Interviewer: The target is small ribosomal subunit protein bS16 from Blochmanniella floridana: MVRIRLARGGCKKSPFYYIVVTDSRNSRDGRFIERIGFFNPVELDIKKRLRVNLDRVRYWLSNGAQPSDRVFVLIKWSKNVY

The starting nanobody, numbered sequentially along its chain, is: DVQLQESGGGSVQAGGSLTLSCTASGLTFRNYFLGWYRQAPGKERELIATIFSDGSTYYKDSVQGRFIITRDNTGDNTKSTVTLQMNRLKPEDTAVYYCNTMSTRTLEDTWGQGTRVTVSS

Designer: All structures and binding changes here are a model's predictions, not observations.

Interviewer: What happens with the binder's Met102 to Arg, in CDR3?

Designer: It scores below the starting design. Neither version settles into a reliable position on the target, so contacts can't explain the difference.

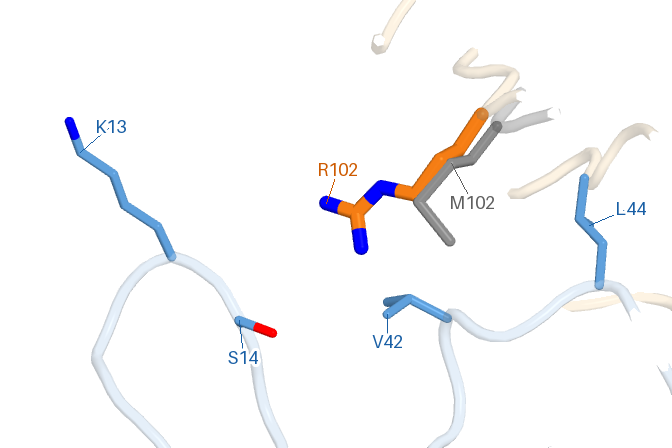
Met102 to Arg near target Lys13, Ser14, Val42 and Leu44, with the old binder overlaid on the new pose, the old side chain gray, the new one orange and target residues blue. The close-ups each come from a single predicted structure, whose polar contacts are dashed; the text counts only contacts that most of the models share.

Interviewer: And Asp54 to Trp, in CDR2?

Designer: Predicted affinity is lower. The placement is still uncertain with this bulky aromatic side chain, and the starting design remains the current lead.

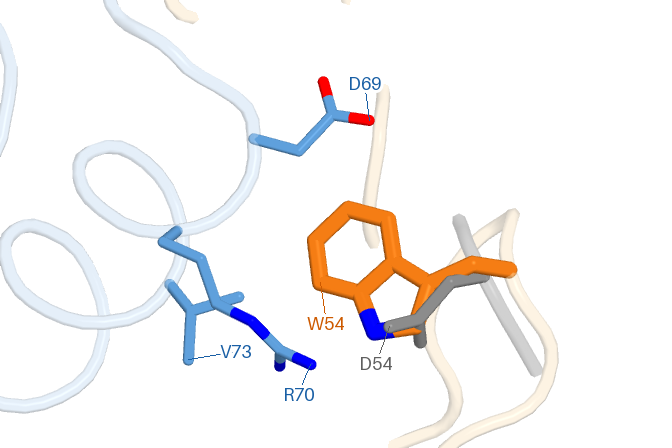
Asp54 to Trp near target Asp69, Arg70 and Val73, with the old binder overlaid on the new pose.

Interviewer: What about Asp54 to Gly?

Designer: This variant is predicted to bind more tightly and becomes the current lead. The binder now adopts a definite pose, although Gly54 makes no consistent target contact. Tryptophan also removes the charge, so the benefit more likely comes from glycine's small size or backbone freedom.

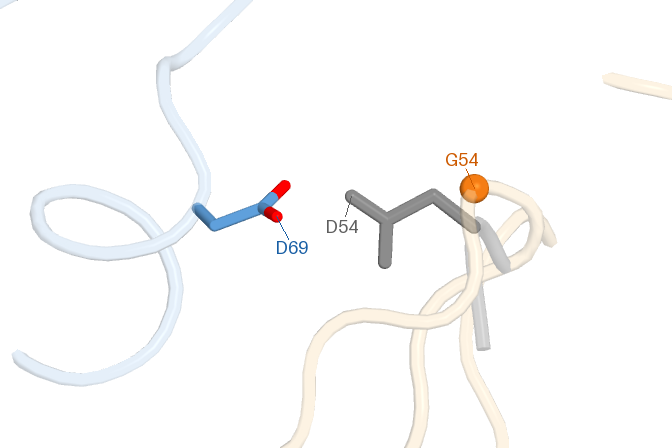
Asp54 to Gly beside target Asp69.

Interviewer: How does Phe52 to Trp in CDR2 fare, together with Arg105 to Gln in CDR3?

Designer: The pair scores far below the current lead. Phe52 rests against the target's Asp69, Phe72 and Val73, while Arg105 only grazes the target's Arg58. The variant has no dependable pose. A larger ring might crowd that helical surface, but the two mutations can't be separated.

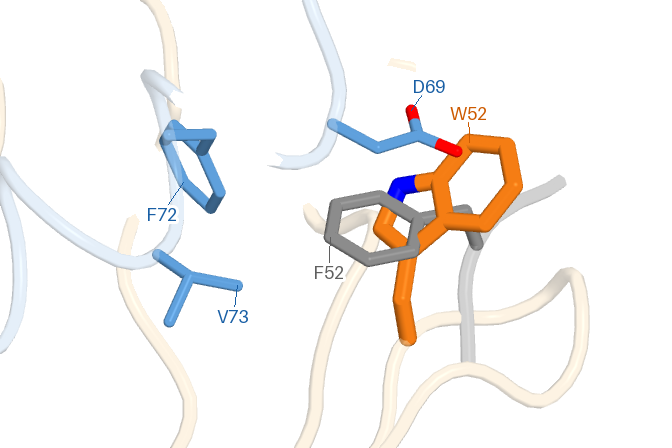
Phe52 to Trp beside target Asp69, Phe72 and Val73.

Interviewer: Take Tyr32 to Ile in CDR1, with Tyr58 to Leu, Asn100 to Leu and Leu107 to Ile.

Designer: The calculation strongly disfavors them, and the docking becomes uncertain. In the current lead, Tyr32 contacts target Phe72, Tyr58 meets target Val73 and Trp77, and Asn100 hydrogen-bonds to target Lys76, which a leucine side chain cannot do. Leu107 lies against the target's Val57, Arg58 and Leu61, with a backbone hydrogen bond to its Lys79. Disturbing any of these could matter.

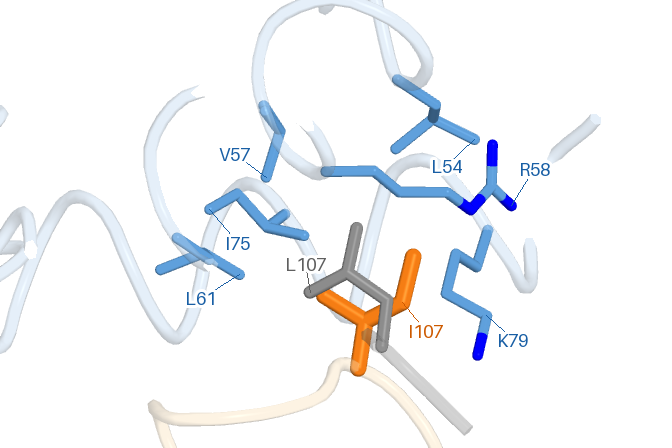
Leu107 to Ile among target Val57, Arg58, Leu61, Ile75 and Lys79.

Interviewer: What about Tyr58 to Met, Met102 to Glu, Ser103 to His and Thr104 to Ile?

Designer: Predicted affinity is higher, and all four are carried forward. Met58 keeps tyrosine's contacts with target Val73 and Trp77 and adds Phe39 and Leu74, a greasy patch suited to a flexible nonpolar chain. Met102 merely lay against target Phe72, Lys76 and Lys79, whereas Glu102 forms salt bridges with both lysines. Ile104 keeps target Phe72 but loses Leu61, and position 103 has no consistent contact either way.

The pose also shifts. Binder Leu47 reaches target Trp77 and Asn80, and Thr50 hydrogen-bonds to that tryptophan, while the binder's Tyr32, Ser56 and Asp109 lose interactions. No single mutation can take the credit.

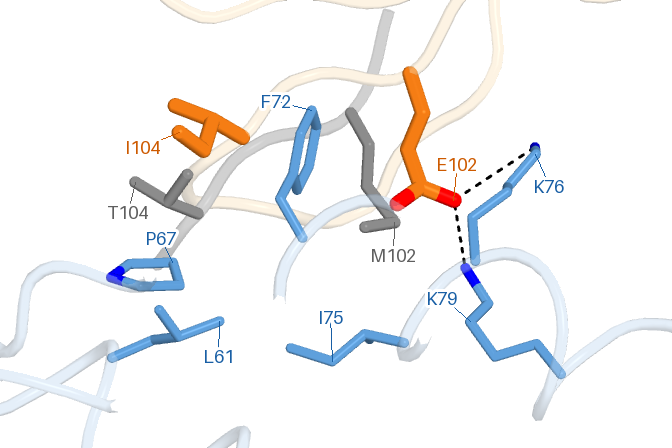
Met102 to Glu and Thr104 to Ile near target Leu61, Phe72, Lys76 and Lys79.

Interviewer: Suppose the mutations are Phe52 to Leu, Met58 to Phe, Tyr59 to Asp and Asp109 to Tyr.

Designer: That variant is predicted to bind much more weakly and can't be placed reliably. It removes the acid that pairs Asp109 with target Lys76, replaces Met58 with a rigid ring and alters Phe52 against the helix. Tyr59 only brushed target Trp77. The lost salt bridge is one plausible cause among several.

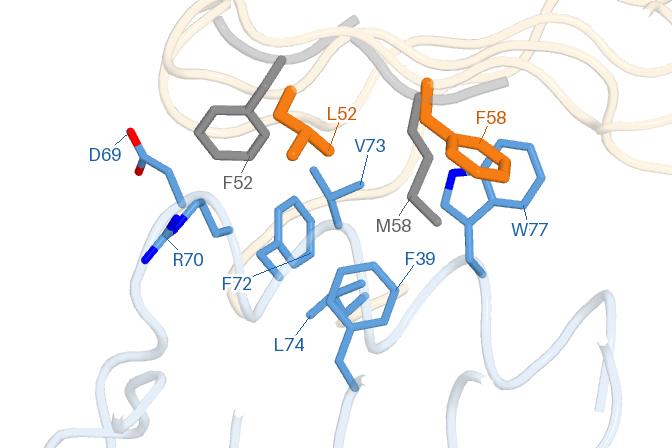
Met58 to Phe and Phe52 to Leu near target Phe39, Phe72, Val73 and Trp77, with the variant overlaid on the earlier pose.

Interviewer: And Tyr32 to Met, Phe52 to Trp, Asn100 to Arg and Ile104 to Gly?

Designer: These score far below the current lead, with no trustworthy pose. Arginine puts a positive charge where Asn100 hydrogen-bonds to target Lys76, and glycine removes the side chain that meets target Phe72. Trp52 appears in a second large drop, though again not alone.

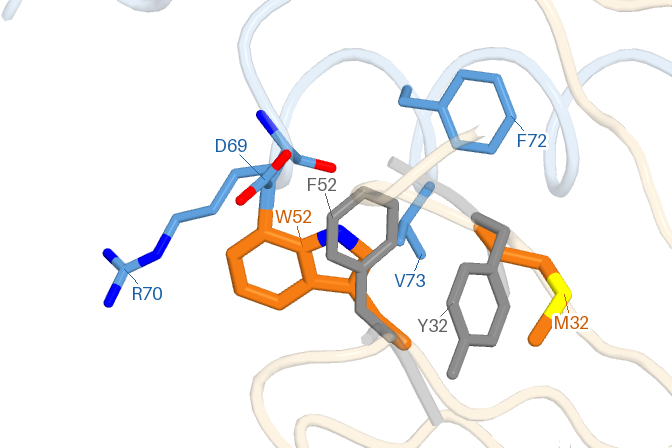
Phe52 to Trp and Tyr32 to Met near target Asp69, Phe72 and Val73.

Interviewer: What does Tyr32 to Leu do by itself?

Designer: It is predicted to be harmful. Leucine makes fuller contact with target Phe72 than tyrosine's glancing one, so the contacts don't account for the result.

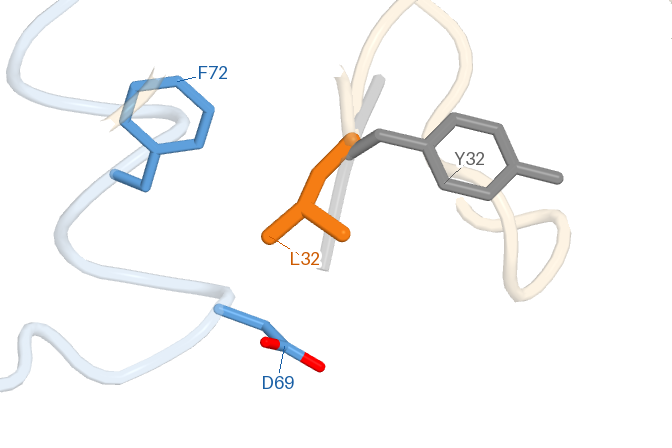
Tyr32 to Leu beside target Asp69 and Phe72.

Interviewer: And Ile104 to Ser?

Designer: The calculation disfavors it. Serine still meets target Phe72, and binder Tyr32 moves into closer contact with that ring. Presumably a small polar side chain covers an aromatic surface less well than isoleucine.

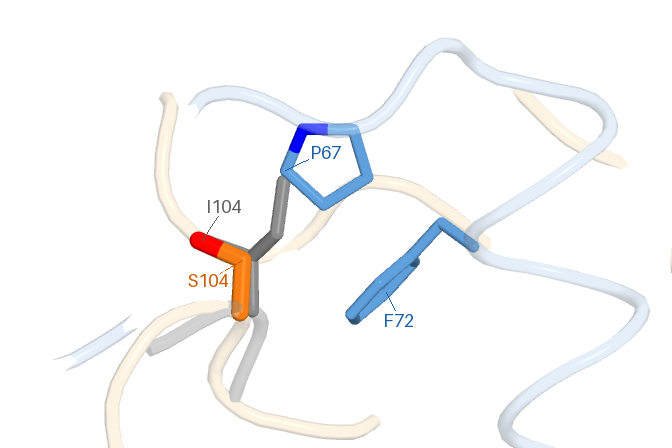
Ile104 to Ser beside target Pro67 and Phe72.

Interviewer: How about Phe33 to Tyr, in CDR1?

Designer: Predicted affinity falls. Tyrosine keeps the contacts with target Phe72 and Lys76 and even adds a hydrogen bond to the lysine. That bond may not repay the cost of fitting a hydroxyl into the interface and stripping away its water.

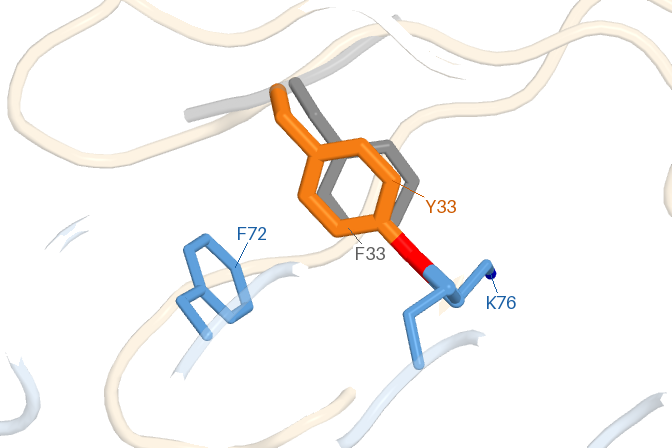
Phe33 to Tyr beside target Phe72 and Lys76.

Interviewer: What comes of Asn100 to Arg with Leu107 to Ile?

Designer: Binding is predicted to be far weaker, and the pose becomes uncertain. Arginine could repel target Lys76, Asn100's partner. Isoleucine branches closer to the backbone and might fit poorly where Leu107 nestles among the target's Arg58, Leu61 and Ile75. Both have appeared in large drops before, but neither is isolated.

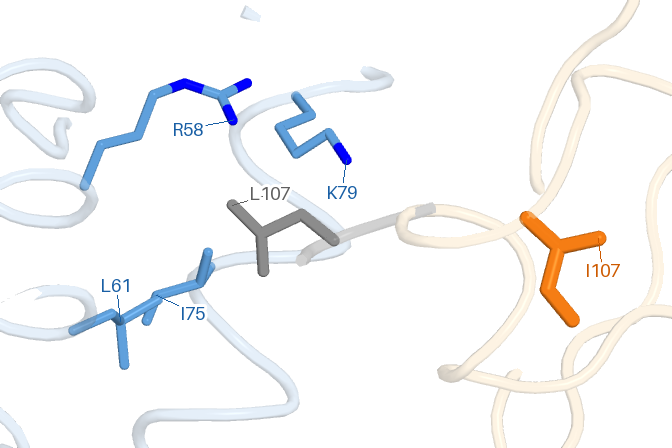
Leu107 to Ile near target Arg58, Leu61, Ile75 and Lys79, with the variant overlaid on the earlier pose.

Interviewer: And Phe33 to Met?

Designer: It scores above the current lead and replaces it. Methionine retains target Phe72 and Lys76 and also reaches Val73, which binder Phe52 stops touching. A slim, flexible chain seems to fit here better than either aromatic ring.

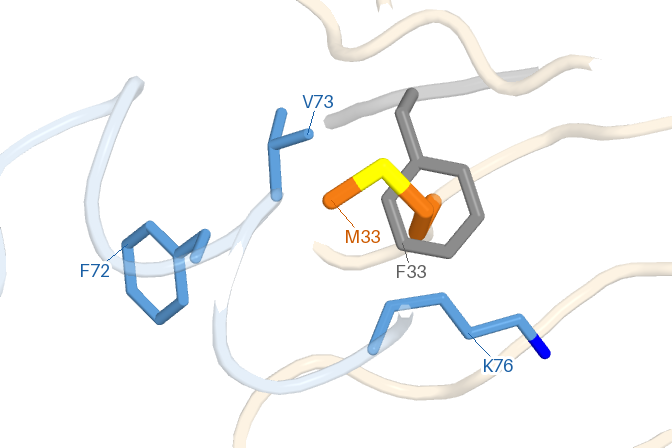
Phe33 to Met beside target Phe72, Val73 and Lys76.

Interviewer: What is the effect of Glu102 to Lys?

Designer: Predicted affinity drops sharply, and the binder has no settled position. Glutamate's salt bridges with target Lys76 and Lys79 can't survive a charge reversal, and repulsion probably takes their place. That is consistent with the earlier result for arginine here.

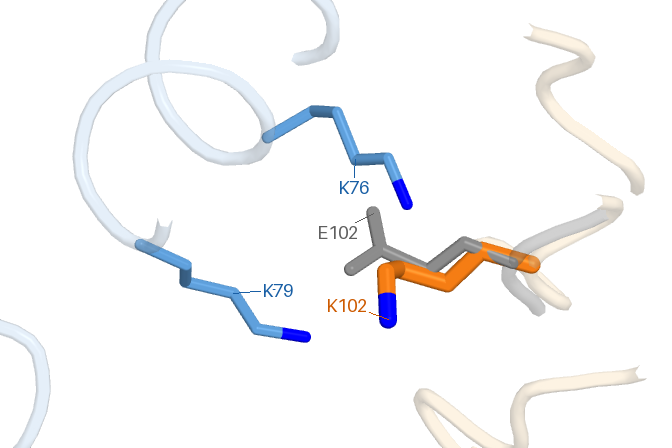
Glu102 to Lys near target Lys76 and Lys79, with the variant overlaid on the earlier pose.

Interviewer: What about Phe52 to Gly?

Designer: The calculation favors it, making it the current lead. The ring's packing against target Asp69 and Phe72 is gone, and glycine only skims Asp69 and Val73. However, the backbones of binder Ser53, Gly55 and Ser56 all gain hydrogen bonds to Asp69. Removing the bulk apparently lets CDR2 close around that acid.

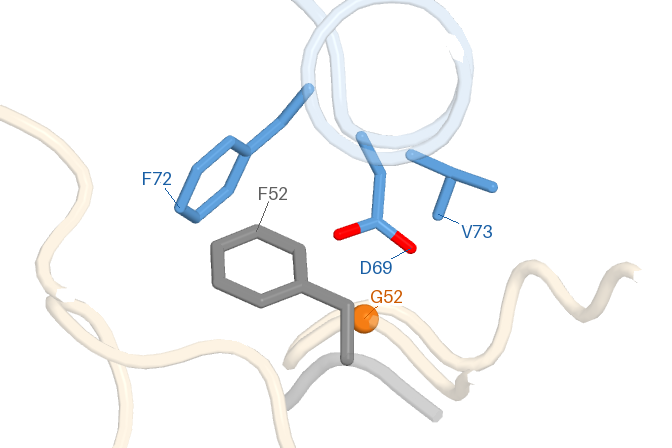
Phe52 to Gly beside target Asp69, Phe72 and Val73.

Interviewer: How do Met33 to Gly and Thr50 to Phe fare together?

Designer: They are predicted to be helpful, and both are kept. Gly33 gives up methionine's contacts with target Phe72, Val73 and Lys76, apart from a light touch on Phe72. Phe50, in CDR2, takes over those same three residues, giving up threonine's hydrogen bond and packing with target Trp77. Binder Asp109 gains a salt bridge to target Lys79, while Met58 loses target Val73. Glycine may be making room for the ring, so I would treat these mutations as a pair.

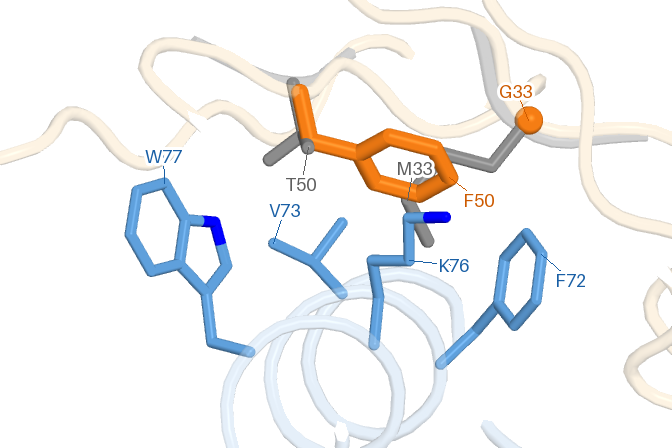
Thr50 to Phe and Met33 to Gly near target Phe72, Val73, Lys76 and Trp77.

Interviewer: Consider Ser56 to Tyr, Glu102 to Tyr, Ile104 to Val and Arg105 to Leu.

Designer: The set is predicted to be roughly neutral, so the current lead stays. Tyr56 loses serine's side-chain hydrogen bond to target Asp69 but reaches Val73, as does binder Met58. Tyr102 keeps its packing with target Phe72 and Lys76 without the salt bridges. Val104 loses target Pro67, Leu105 loses arginine's hydrogen bonds to the backbone of target Leu61 and Ala65, and Leu107 loses its bond to target Lys79. Added packing may offset these losses, and evidently an acid at 102 is dispensable in this combination.

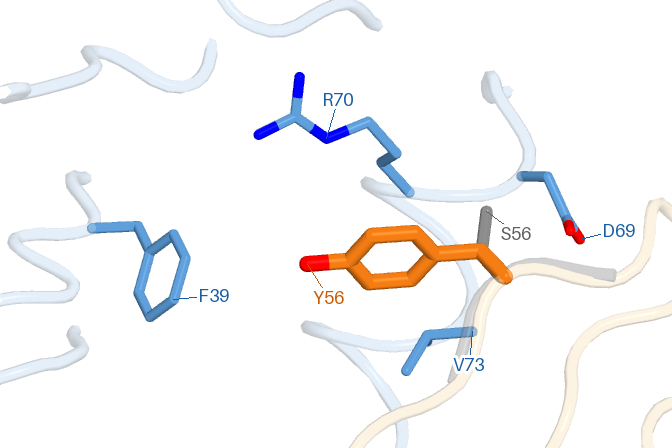
Ser56 to Tyr near target Phe39, Asp69, Arg70 and Val73.

Interviewer: And Ile51 to Ser, Ser53 to Trp, Asn100 to Gln and Arg105 to Leu?

Designer: This variant scores below the current lead. Ser51 newly brushes target Val73, Trp53 keeps the backbone bond to target Asp69 and adds packing, and Gln100 still bonds to target Lys76. Leu105 again lacks arginine's hydrogen bonds, and Leu107 loses the target's Arg58, Ile75 and Lys79. A loosened CDR3 may be responsible, although Leu105 was also in the neutral variant.

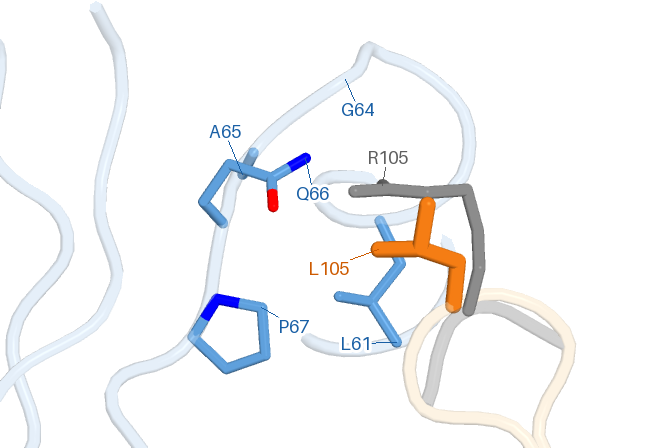
Arg105 to Leu beside target Leu61, Gly64, Ala65, Gln66 and Pro67.

Interviewer: What about Gly33 to Trp, Gly52 to Ile, Ser56 to Lys and Glu102 to Gln?

Designer: They are predicted to be very harmful, leaving no credible pose. Bulk returns to two glycine positions facing target Phe72, serine's hydroxyl is lost beside target Asp69, and glutamine can't form salt bridges with the target lysines. Crowding is a reasonable guess, but the four aren't separated.

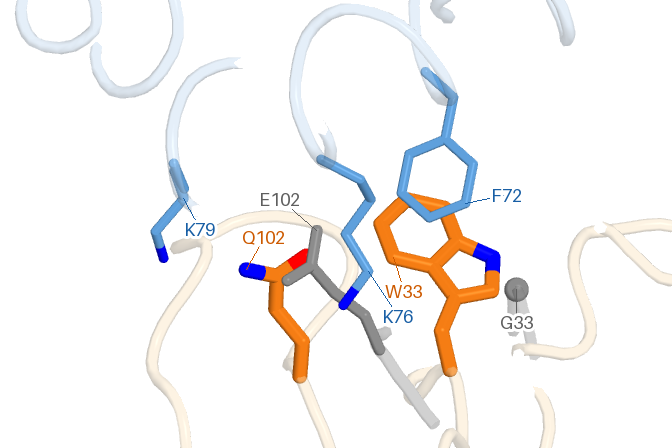
Glu102 to Gln and Gly33 to Trp near target Phe72, Lys76 and Lys79.

Interviewer: Which design comes out best overall?

Designer: The one carrying Gly33, Phe50, Gly52, Gly54, Met58, Glu102, His103 and Ile104. It scores far above the start and has a confidently predicted interface. Its sequence is: DVQLQESGGGSVQAGGSLTLSCTASGLTFRNYGLGWYRQAPGKERELIAFIGSGGSTMYKDSVQGRFIITRDNTGDNTKSTVTLQMNRLKPEDTAVYYCNTEHIRTLEDTWGQGTRVTVSS

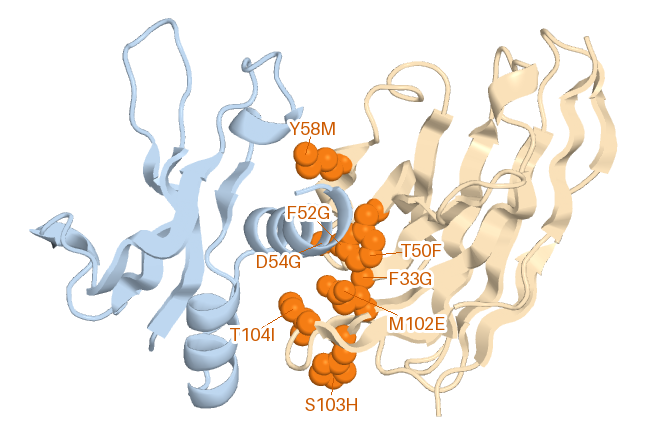
The whole final complex, with the target pale blue, the binder pale orange and side chains that differ from the start as orange spheres.

Interviewer: So what does this target want from a binder?

Designer: The predictions favor three features along its helical face. First is a compact CDR2, with glycine at 52 and 54, whose backbone from 53 to 56 hydrogen-bonds to target Asp69.

Second is nonpolar cover. Phe50, paired with Gly33, lies over target Phe72 and Val73, Met58 meets target Leu74 and Trp77, and Ile104 meets target Pro67 and Phe72. Leu107 sits against the target's Arg58, Leu61 and Ile75, and framework Leu47 against its Trp77.

Third is acidic or polar partners for the target's positive charges. Glu102 and Asp109 pair with target Lys76 and Lys79, while Asn100 and framework Tyr37 hydrogen-bond to Lys76. The binder's Asp61 also pairs with target Arg49.

The calculation disfavors a positive charge at 102, tryptophan at 54, tyrosine at 33, leucine at 32 and serine at 104. Trp52, Arg100 and Ile107 are suspect too, though only from combined mutations. An added contact does not guarantee higher predicted affinity, and removing a side chain can help when it lets the backbone approach the target.